Interviewer: The target is a DUF922 domain-containing protein from Flavobacteriaceae, possibly a single domain of it: MFKFLLALYFTFLVYNEPPMVWRESYKLSWSDFKGEPNYEVSASAITASGISFRFSITEKDAHIMSFTTEVLCHFYPEKSWYKPDERSDTLLKHEQLHFDITELHARKLRYAIAELKVSKSLKKELKTLNNRVIKALTAMQKRYDNETNYSRNDESQIKWQTFVSEELEKLSQFKSKP

The starting design is a 67-residue minibinder: MSRIRRRRKPPKAKLTTDDDGYSQLIYEREEEVEDLDTGEKVTTFTSLFIYGAGLTEDDLLELAALV

The predicted pose of the binder on its target:
């Protein structure tokens, strides 16, 4: 009885791999892509990554007393996958850059937040910044895949890697912290 | 004994998915705490935006529950 209950408890604890924060010191490996491949689509791999943005505004007697923000850039191992027969070092670099582009936009959001002036419109301004950054992120991710032909254009892939690296360096002050 | 009143507006949640499979959850809540002895009111508005490529609406809801 006790061994069975302990086994059930332990099984529940290992069902989910936590999100991974972007780190300058760590590059993704295929072992980080733990999701089931979808053989119904033509894509060889999927990087599931995203931005979580939380803010809170505290007011006392209609005056803003404080606000806090948190911007997180995550890779989701359980939602990211690859087809084993289609993997390559080139494809892995392509998927890494999807995550780097997400980090770039997290940095852009952090920068834009740091430039805000506190005013009565703070709530609206924070929502507008989120929407603008997400729209820019979506557009850049799509342009990246279109211009690189999903990793098949080596010259374009290298140009994109250089471009994103330079843009990240411009915003190095706002990098994700572990 | 401290006399306070907490009032919460109904939370608002919106899920969207674009044609390219990018999804966003927007969750908002507001809480007011009033000190019934002084009449002071403190209001906290919280918003959470979760955006991700390759995430389904169910994935976004699961992530929001962790926050």

Where do they meet?

Designer: The binder's fourth strand pairs with a target strand running from Ser49 to Glu59, while its side chains reach target helices bearing Lys127, Asn130 and Ile134. A binder helix lies against the target's Tyr76 and Lys79. All structures and outcomes here are computed predictions, not measurements.

Interviewer: The first binder variant changes threonine 44 to glutamine and aspartate 59 to glutamate. The threonine hydrogen-bonds to target Thr58, and the aspartate forms a salt bridge with target Lys79. Does binding get better or worse?

Designer: Most likely neither, by prediction. The longer side chains keep both interactions, so the starting design stays.

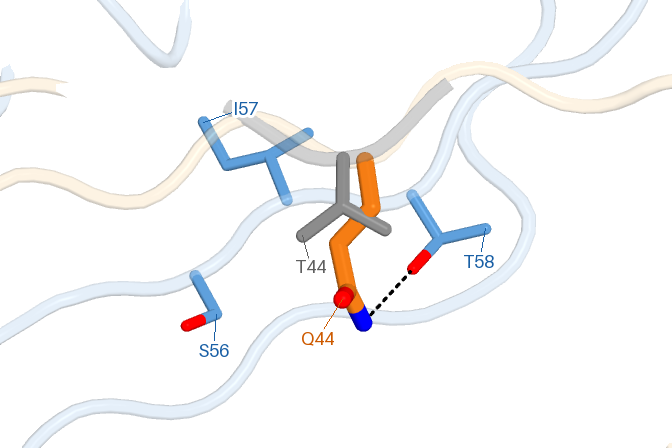
Threonine 44 to glutamine near target Thr58, with the old side chain gray, the new one orange and target residues blue. In every panel, a dashed line is a polar contact in that particular model; the text counts only contacts that most of the models share.

Interviewer: Is tyrosine 22 to tryptophan, with phenylalanine 49 to histidine, an upgrade? The tyrosine touches target Thr138; the phenylalanine nestles against target Phe53, Phe55, Lys127 and Asn130.

Designer: More of a predicted sidegrade. Tryptophan adds target Leu137 and Gln141, while histidine gives up the aromatic packing and hydrogen-bonds to Asn130. Gains and losses may cancel.

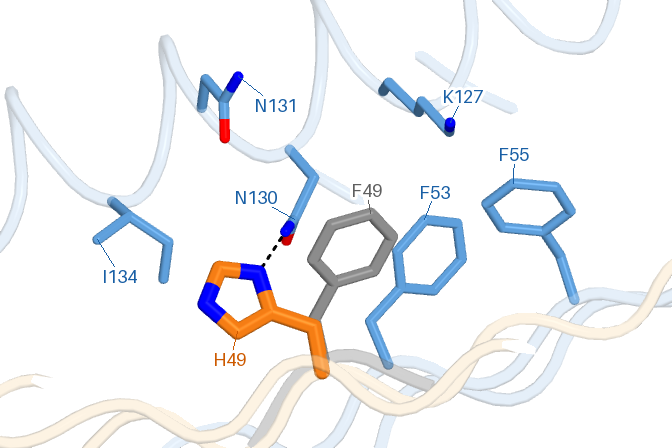
Phenylalanine 49 to histidine, with target Phe53, Phe55 and Asn130.

Interviewer: My colleague thinks changing that strand residue alone, phenylalanine 49 to isoleucine, weakens binding relative to the best design so far. Is that true?

Designer: No, predicted binding is comparable. Isoleucine packs only against target Asn130 but retains the backbone bond to Phe53, which may matter more than the ring.

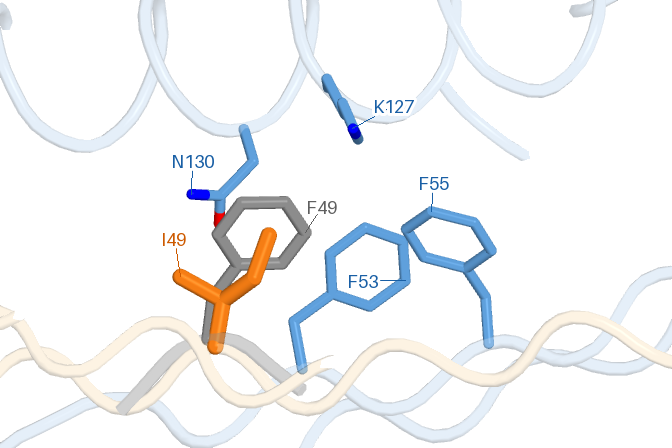
Phenylalanine 49 to isoleucine, with target Phe53, Phe55 and Asn130.

Interviewer: In the binder's helix, leucine 63 rests on target Tyr76. Is leucine 63 to methionine deleterious?

Designer: No, it is neutral in the model. Methionine offers the same ring a similar greasy surface.

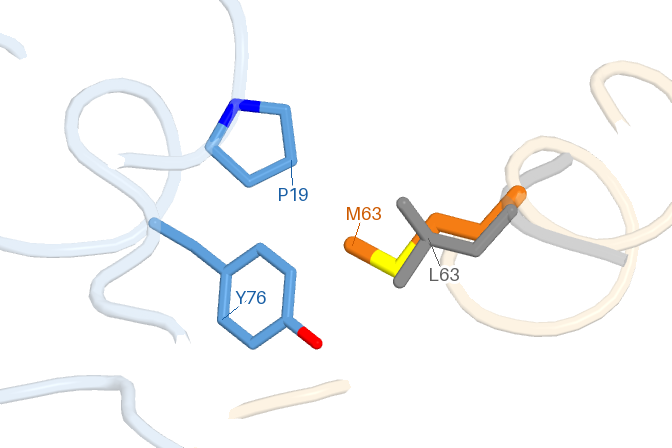
Leucine 63 to methionine, beside target Pro19 and Tyr76.

Interviewer: A binder loop aspartate pairs with target Lys142. How would aspartate 20 to glutamate fare?

Designer: Likely on par, computationally. The salt bridge survives, suggesting that either length of acid serves.

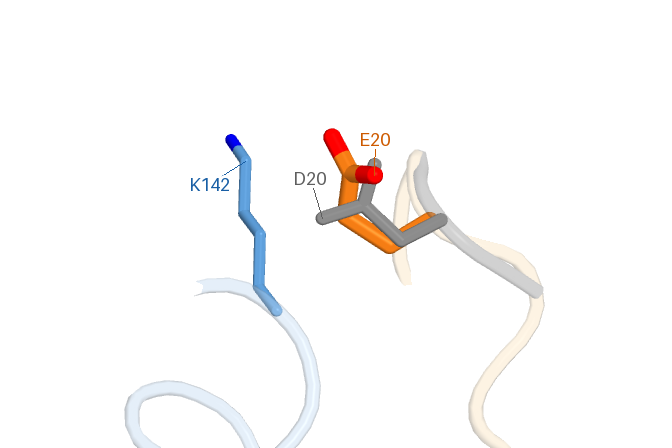
Aspartate 20 to glutamate, facing target Lys142.

Interviewer: Would alanine 53 to lysine beat the best design so far? The alanine ends the pairing strand, with a backbone bond to target Ser49.

Designer: Most likely, yes, the model says, and this replacement is carried forward. Lysine keeps that bond without gaining a clear contact, and binder Leu55 leaves target Lys79. The contacts don't explain the improvement.

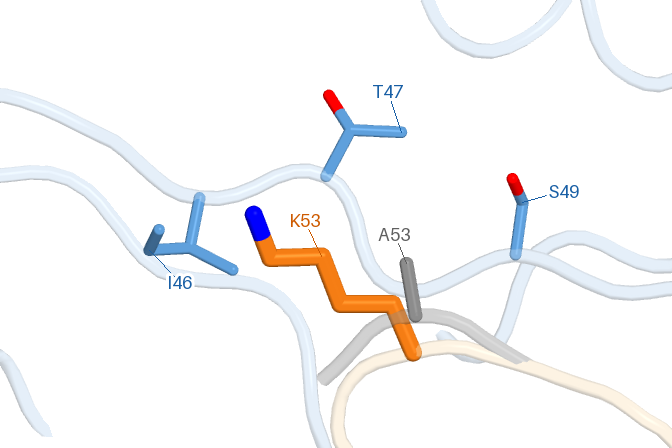
Alanine 53 to lysine, near target Ile46, Thr47 and Ser49.

Interviewer: Is binding better or worse with threonine 46 to glutamine? This strand residue touches target Arg54 and hydrogen-bonds to Ser56.

Designer: Neither, the predictions suggest. Glutamine merely leans on Ser56, and binder Thr44 loses its bond to target Thr58, so these polar links look dispensable.

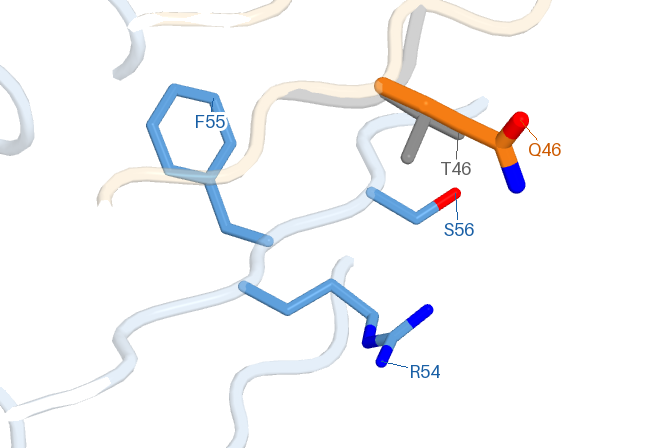
Threonine 46 to glutamine, with target Arg54 and Ser56.

Interviewer: Is threonine 43 to asparagine an upgrade? Its backbone pairs with target Glu59.

Designer: A sidegrade, as modelled. The pairing persists, presumably because it doesn't involve the side chain.

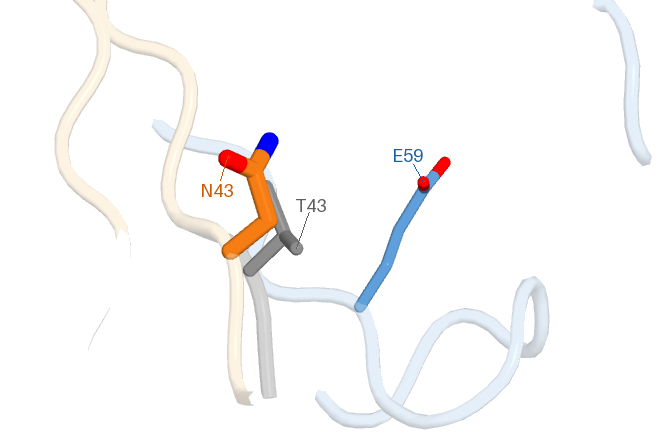
Threonine 43 to asparagine, opposite target Glu59.

Interviewer: My colleague expects poorer binding from tyrosine 22 to arginine, on the third strand against target Thr138. Your opinion?

Designer: Computed binding is comparable. Arginine still touches Thr138 and reaches target Lys142, where the added packing may offset repulsion between positive charges.

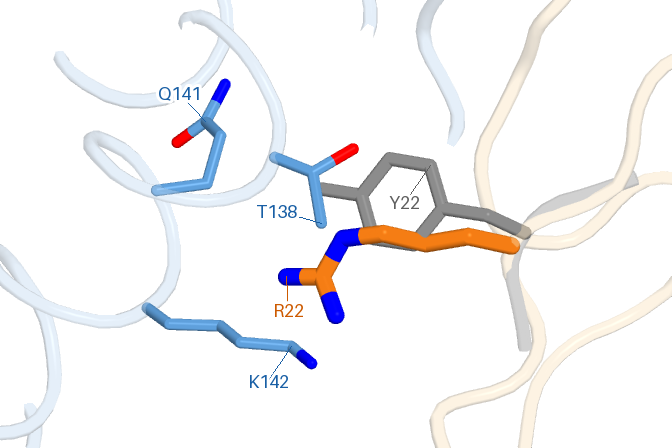
Tyrosine 22 to arginine, with target Thr138, Gln141 and Lys142.

Interviewer: Is isoleucine 50 to serine, with aspartate 59 to glutamate, deleterious? The isoleucine only grazes target Ile51, Ser52 and Tyr76; the aspartate pairs with target Lys79.

Designer: Yes, it is predicted to be deleterious, and the variant is dropped. Serine hydrogen-bonds to Ser52, and glutamate keeps the salt bridge. Since glutamate was tolerated in an earlier pair, I suspect the loss of a hydrophobic, strand-favoring isoleucine, though neither replacement is tested alone.

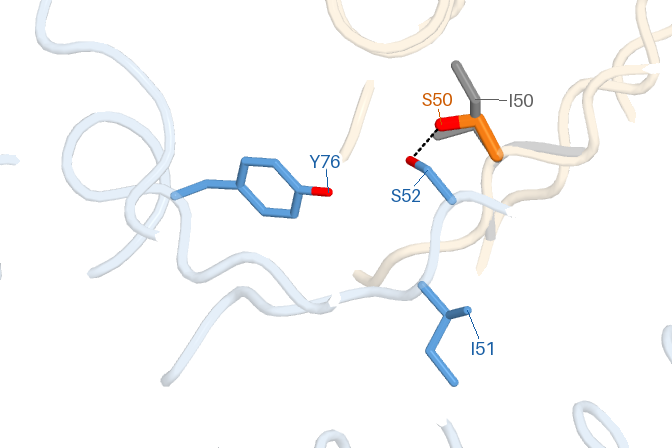
Isoleucine 50 to serine, near target Ile51, Ser52 and Tyr76.

Interviewer: How would tyrosine 51 to phenylalanine fare alongside valine 67 to serine? The tyrosine lies against target Ile134 and Leu137 and hydrogen-bonds to Thr138. The terminal valine hardly reaches target Arg54.

Designer: Likely better, by prediction, and both join Lys53 in the best design so far. Phenylalanine keeps the packing without the hydrogen bond, and serine remains peripheral. Perhaps the hydroxyl fits poorly there, but the credit can't be divided.

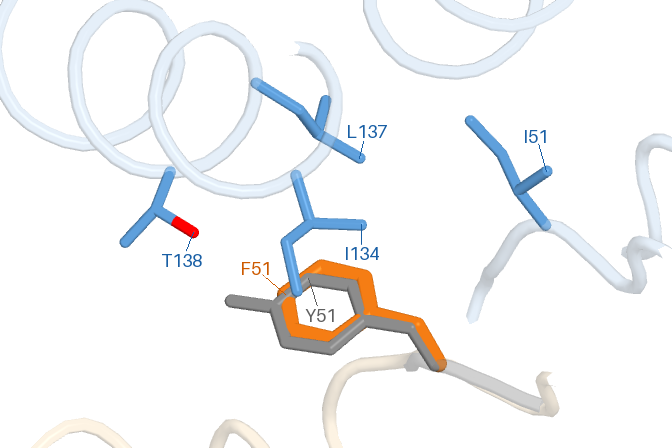
Tyrosine 51 to phenylalanine, with target Ile134, Leu137 and Thr138.

Interviewer: Would glycine 52 to threonine beat that? The glycine just brushes target Ser49 and Gly50.

Designer: Probably not; they are predicted to be even. Threonine meets target Gly50 and Tyr76, so there appears to be room, but little reward for filling it.

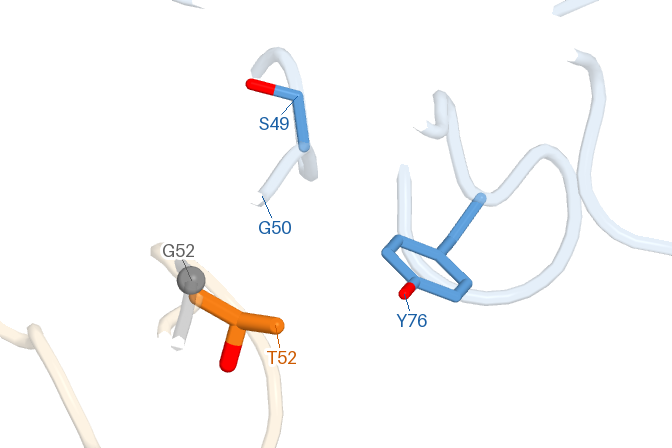
Glycine 52 to threonine, near target Gly50 and Tyr76.

Interviewer: Next come lysine 53 to glutamine and leucine 55 to phenylalanine. The lysine's backbone bonds to target Ser49, and the loop leucine touches target Tyr76. Better or worse?

Designer: Worse, most likely, in the model. The backbone bond stays and phenylalanine adds target Lys79, so the contacts offer no explanation. Losing the helpful lysine is a plausible cause, though the bulkier ring could contribute.

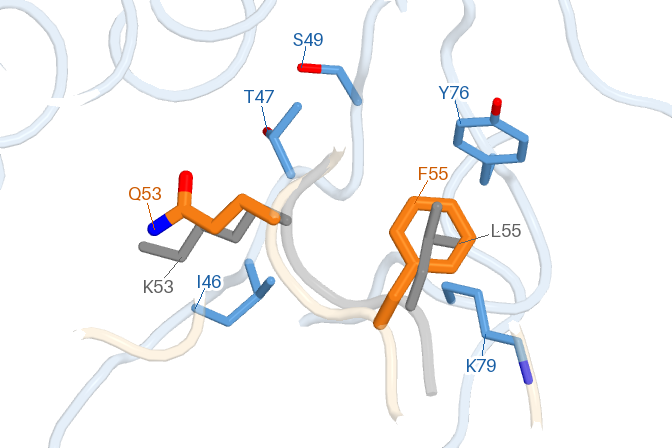
Lysine 53 to glutamine and leucine 55 to phenylalanine, with target Ser49, Tyr76 and Lys79.

Interviewer: Is leucine 55 to isoleucine, with glutamate 28 to aspartate, an upgrade? They contact target Tyr76 and Lys127, respectively.

Designer: Another predicted sidegrade. Aspartate preserves the salt bridge, and isoleucine touches both Tyr76 and Lys79. Each keeps its predecessor's chemistry, which may be why little changes.

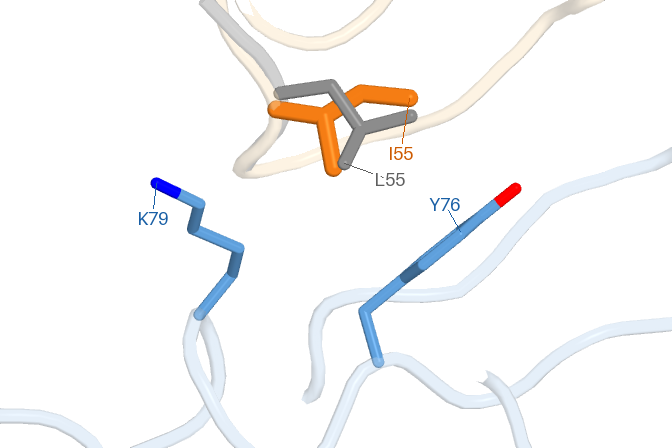
Leucine 55 to isoleucine, beside target Tyr76 and Lys79.

Interviewer: My colleague thinks phenylalanine 49 to serine binds more poorly, given the ring's contacts with target Phe53, Phe55, Lys127 and Asn130. Is that so?

Designer: No, expected binding is comparable. Serine keeps the backbone pairing and hydrogen-bonds to Asn130, while binder Gln24 loses its own bond there. As with histidine and isoleucine, the backbone seems to suffice.

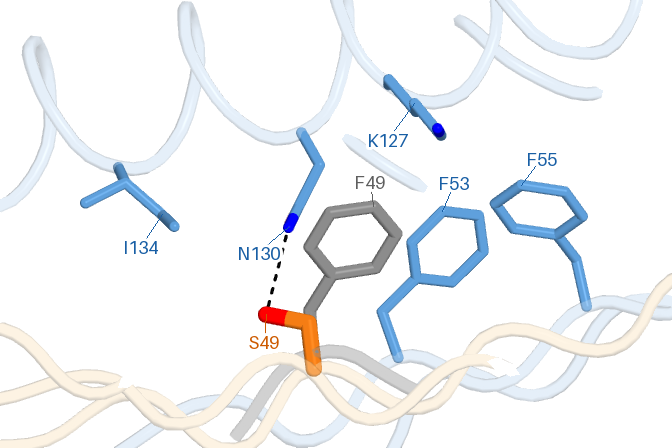
Phenylalanine 49 to serine, with target Phe53, Phe55 and Asn130.

Interviewer: Is phenylalanine 45 to tyrosine, with serine 47 to isoleucine, deleterious? Both strand residues touch target Phe55, and the phenylalanine also meets Lys123 and Lys127.

Designer: No, the pair is computed to be neutral. Tyrosine hydrogen-bonds to Lys127 and isoleucine packs against it. Both retain their backbone bonds, which may already be doing most of the work.

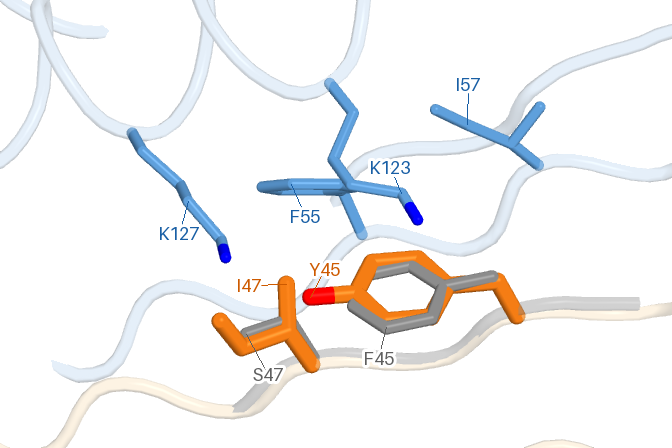
Phenylalanine 45 to tyrosine and serine 47 to isoleucine, with target Phe55, Lys123 and Lys127.

Interviewer: How would threonine 44 to alanine fare with phenylalanine 51 to tyrosine? The threonine bonds to target Thr58, and the ring covers target Ile134 and Leu137.

Designer: Likely worse than the best design so far, by prediction. Alanine loses its hydrogen bond, while tyrosine regains the one to target Thr138. Tyrosine is now on the poorer side of two comparisons, which hints at a cost, but both involve a second replacement.

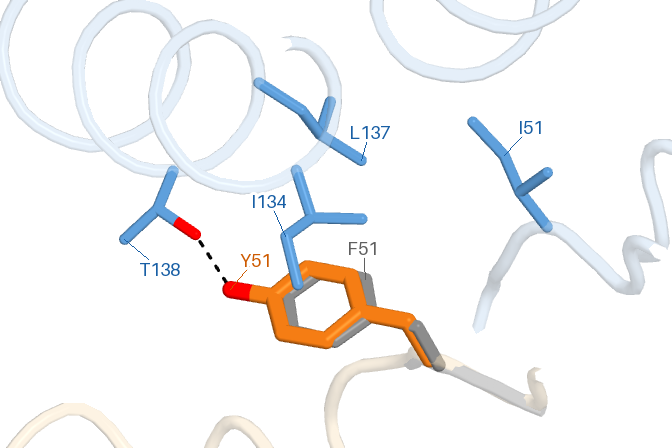
Phenylalanine 51 to tyrosine, with target Ile134, Leu137 and Thr138.

Interviewer: Would phenylalanine 51 to glutamine, taking that ring off Ile134 and Leu137, come out ahead?

Designer: Probably not; the model has them even. Glutamine keeps Ile134, loses Leu137 and adds a hydrogen bond to the backbone of target Ile51, which may compensate. Polarity alone therefore can't explain tyrosine's showing.

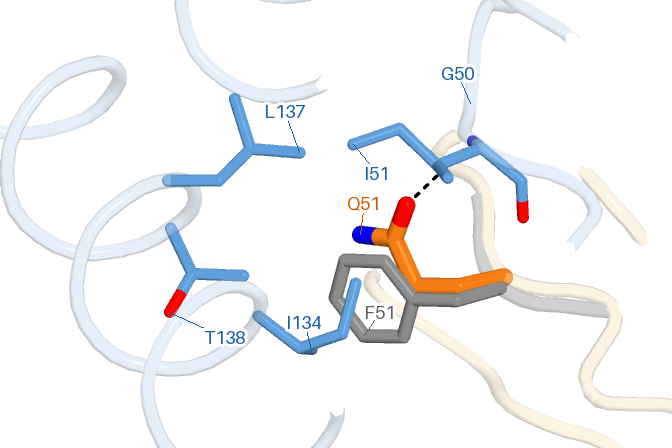
Phenylalanine 51 to glutamine, with target Ile51, Ile134 and Leu137.

Interviewer: Which design is best overall?

Designer: The one carrying alanine 53 to lysine, tyrosine 51 to phenylalanine and valine 67 to serine. It is predicted to bind better than the start, with a confidently modelled interface: MSRIRRRRKPPKAKLTTDDDGYSQLIYEREEEVEDLDTGEKVTTFTSLFIFGKGLTEDDLLELAALS

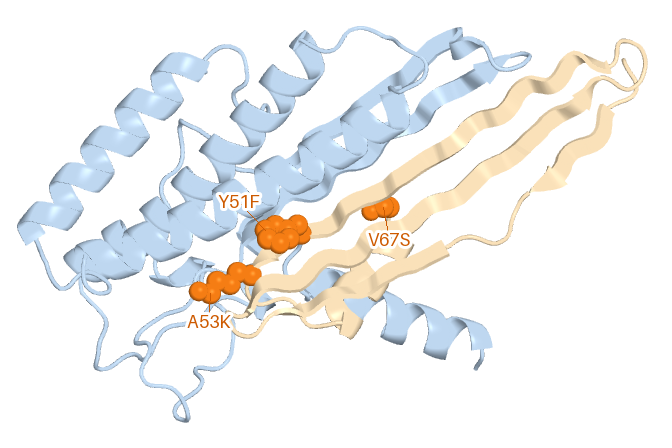
The final complex, target pale blue and binder pale orange, with side chains that differ from the start as orange spheres.

Interviewer: What does this target want from a binder?

Designer: The predictions favor continuous strand pairing through binder positions 43, 45, 47, 49, 51 and 53. Along it they favor lysine at 53 and phenylalanine or glutamine at 51, accept either aromatic tried at 45, and are permissive at 49. Around it, the best design places acids at 20, 28 and 59 against target lysines, and aliphatic residues at 55 and 63 against target Tyr76, though their necessity is untested.

The combinations to avoid are serine 50 with glutamate 59, glutamine 53 with phenylalanine 55, and alanine 44 with tyrosine 51. Extra side-chain contacts alone are no reason to expect tighter binding.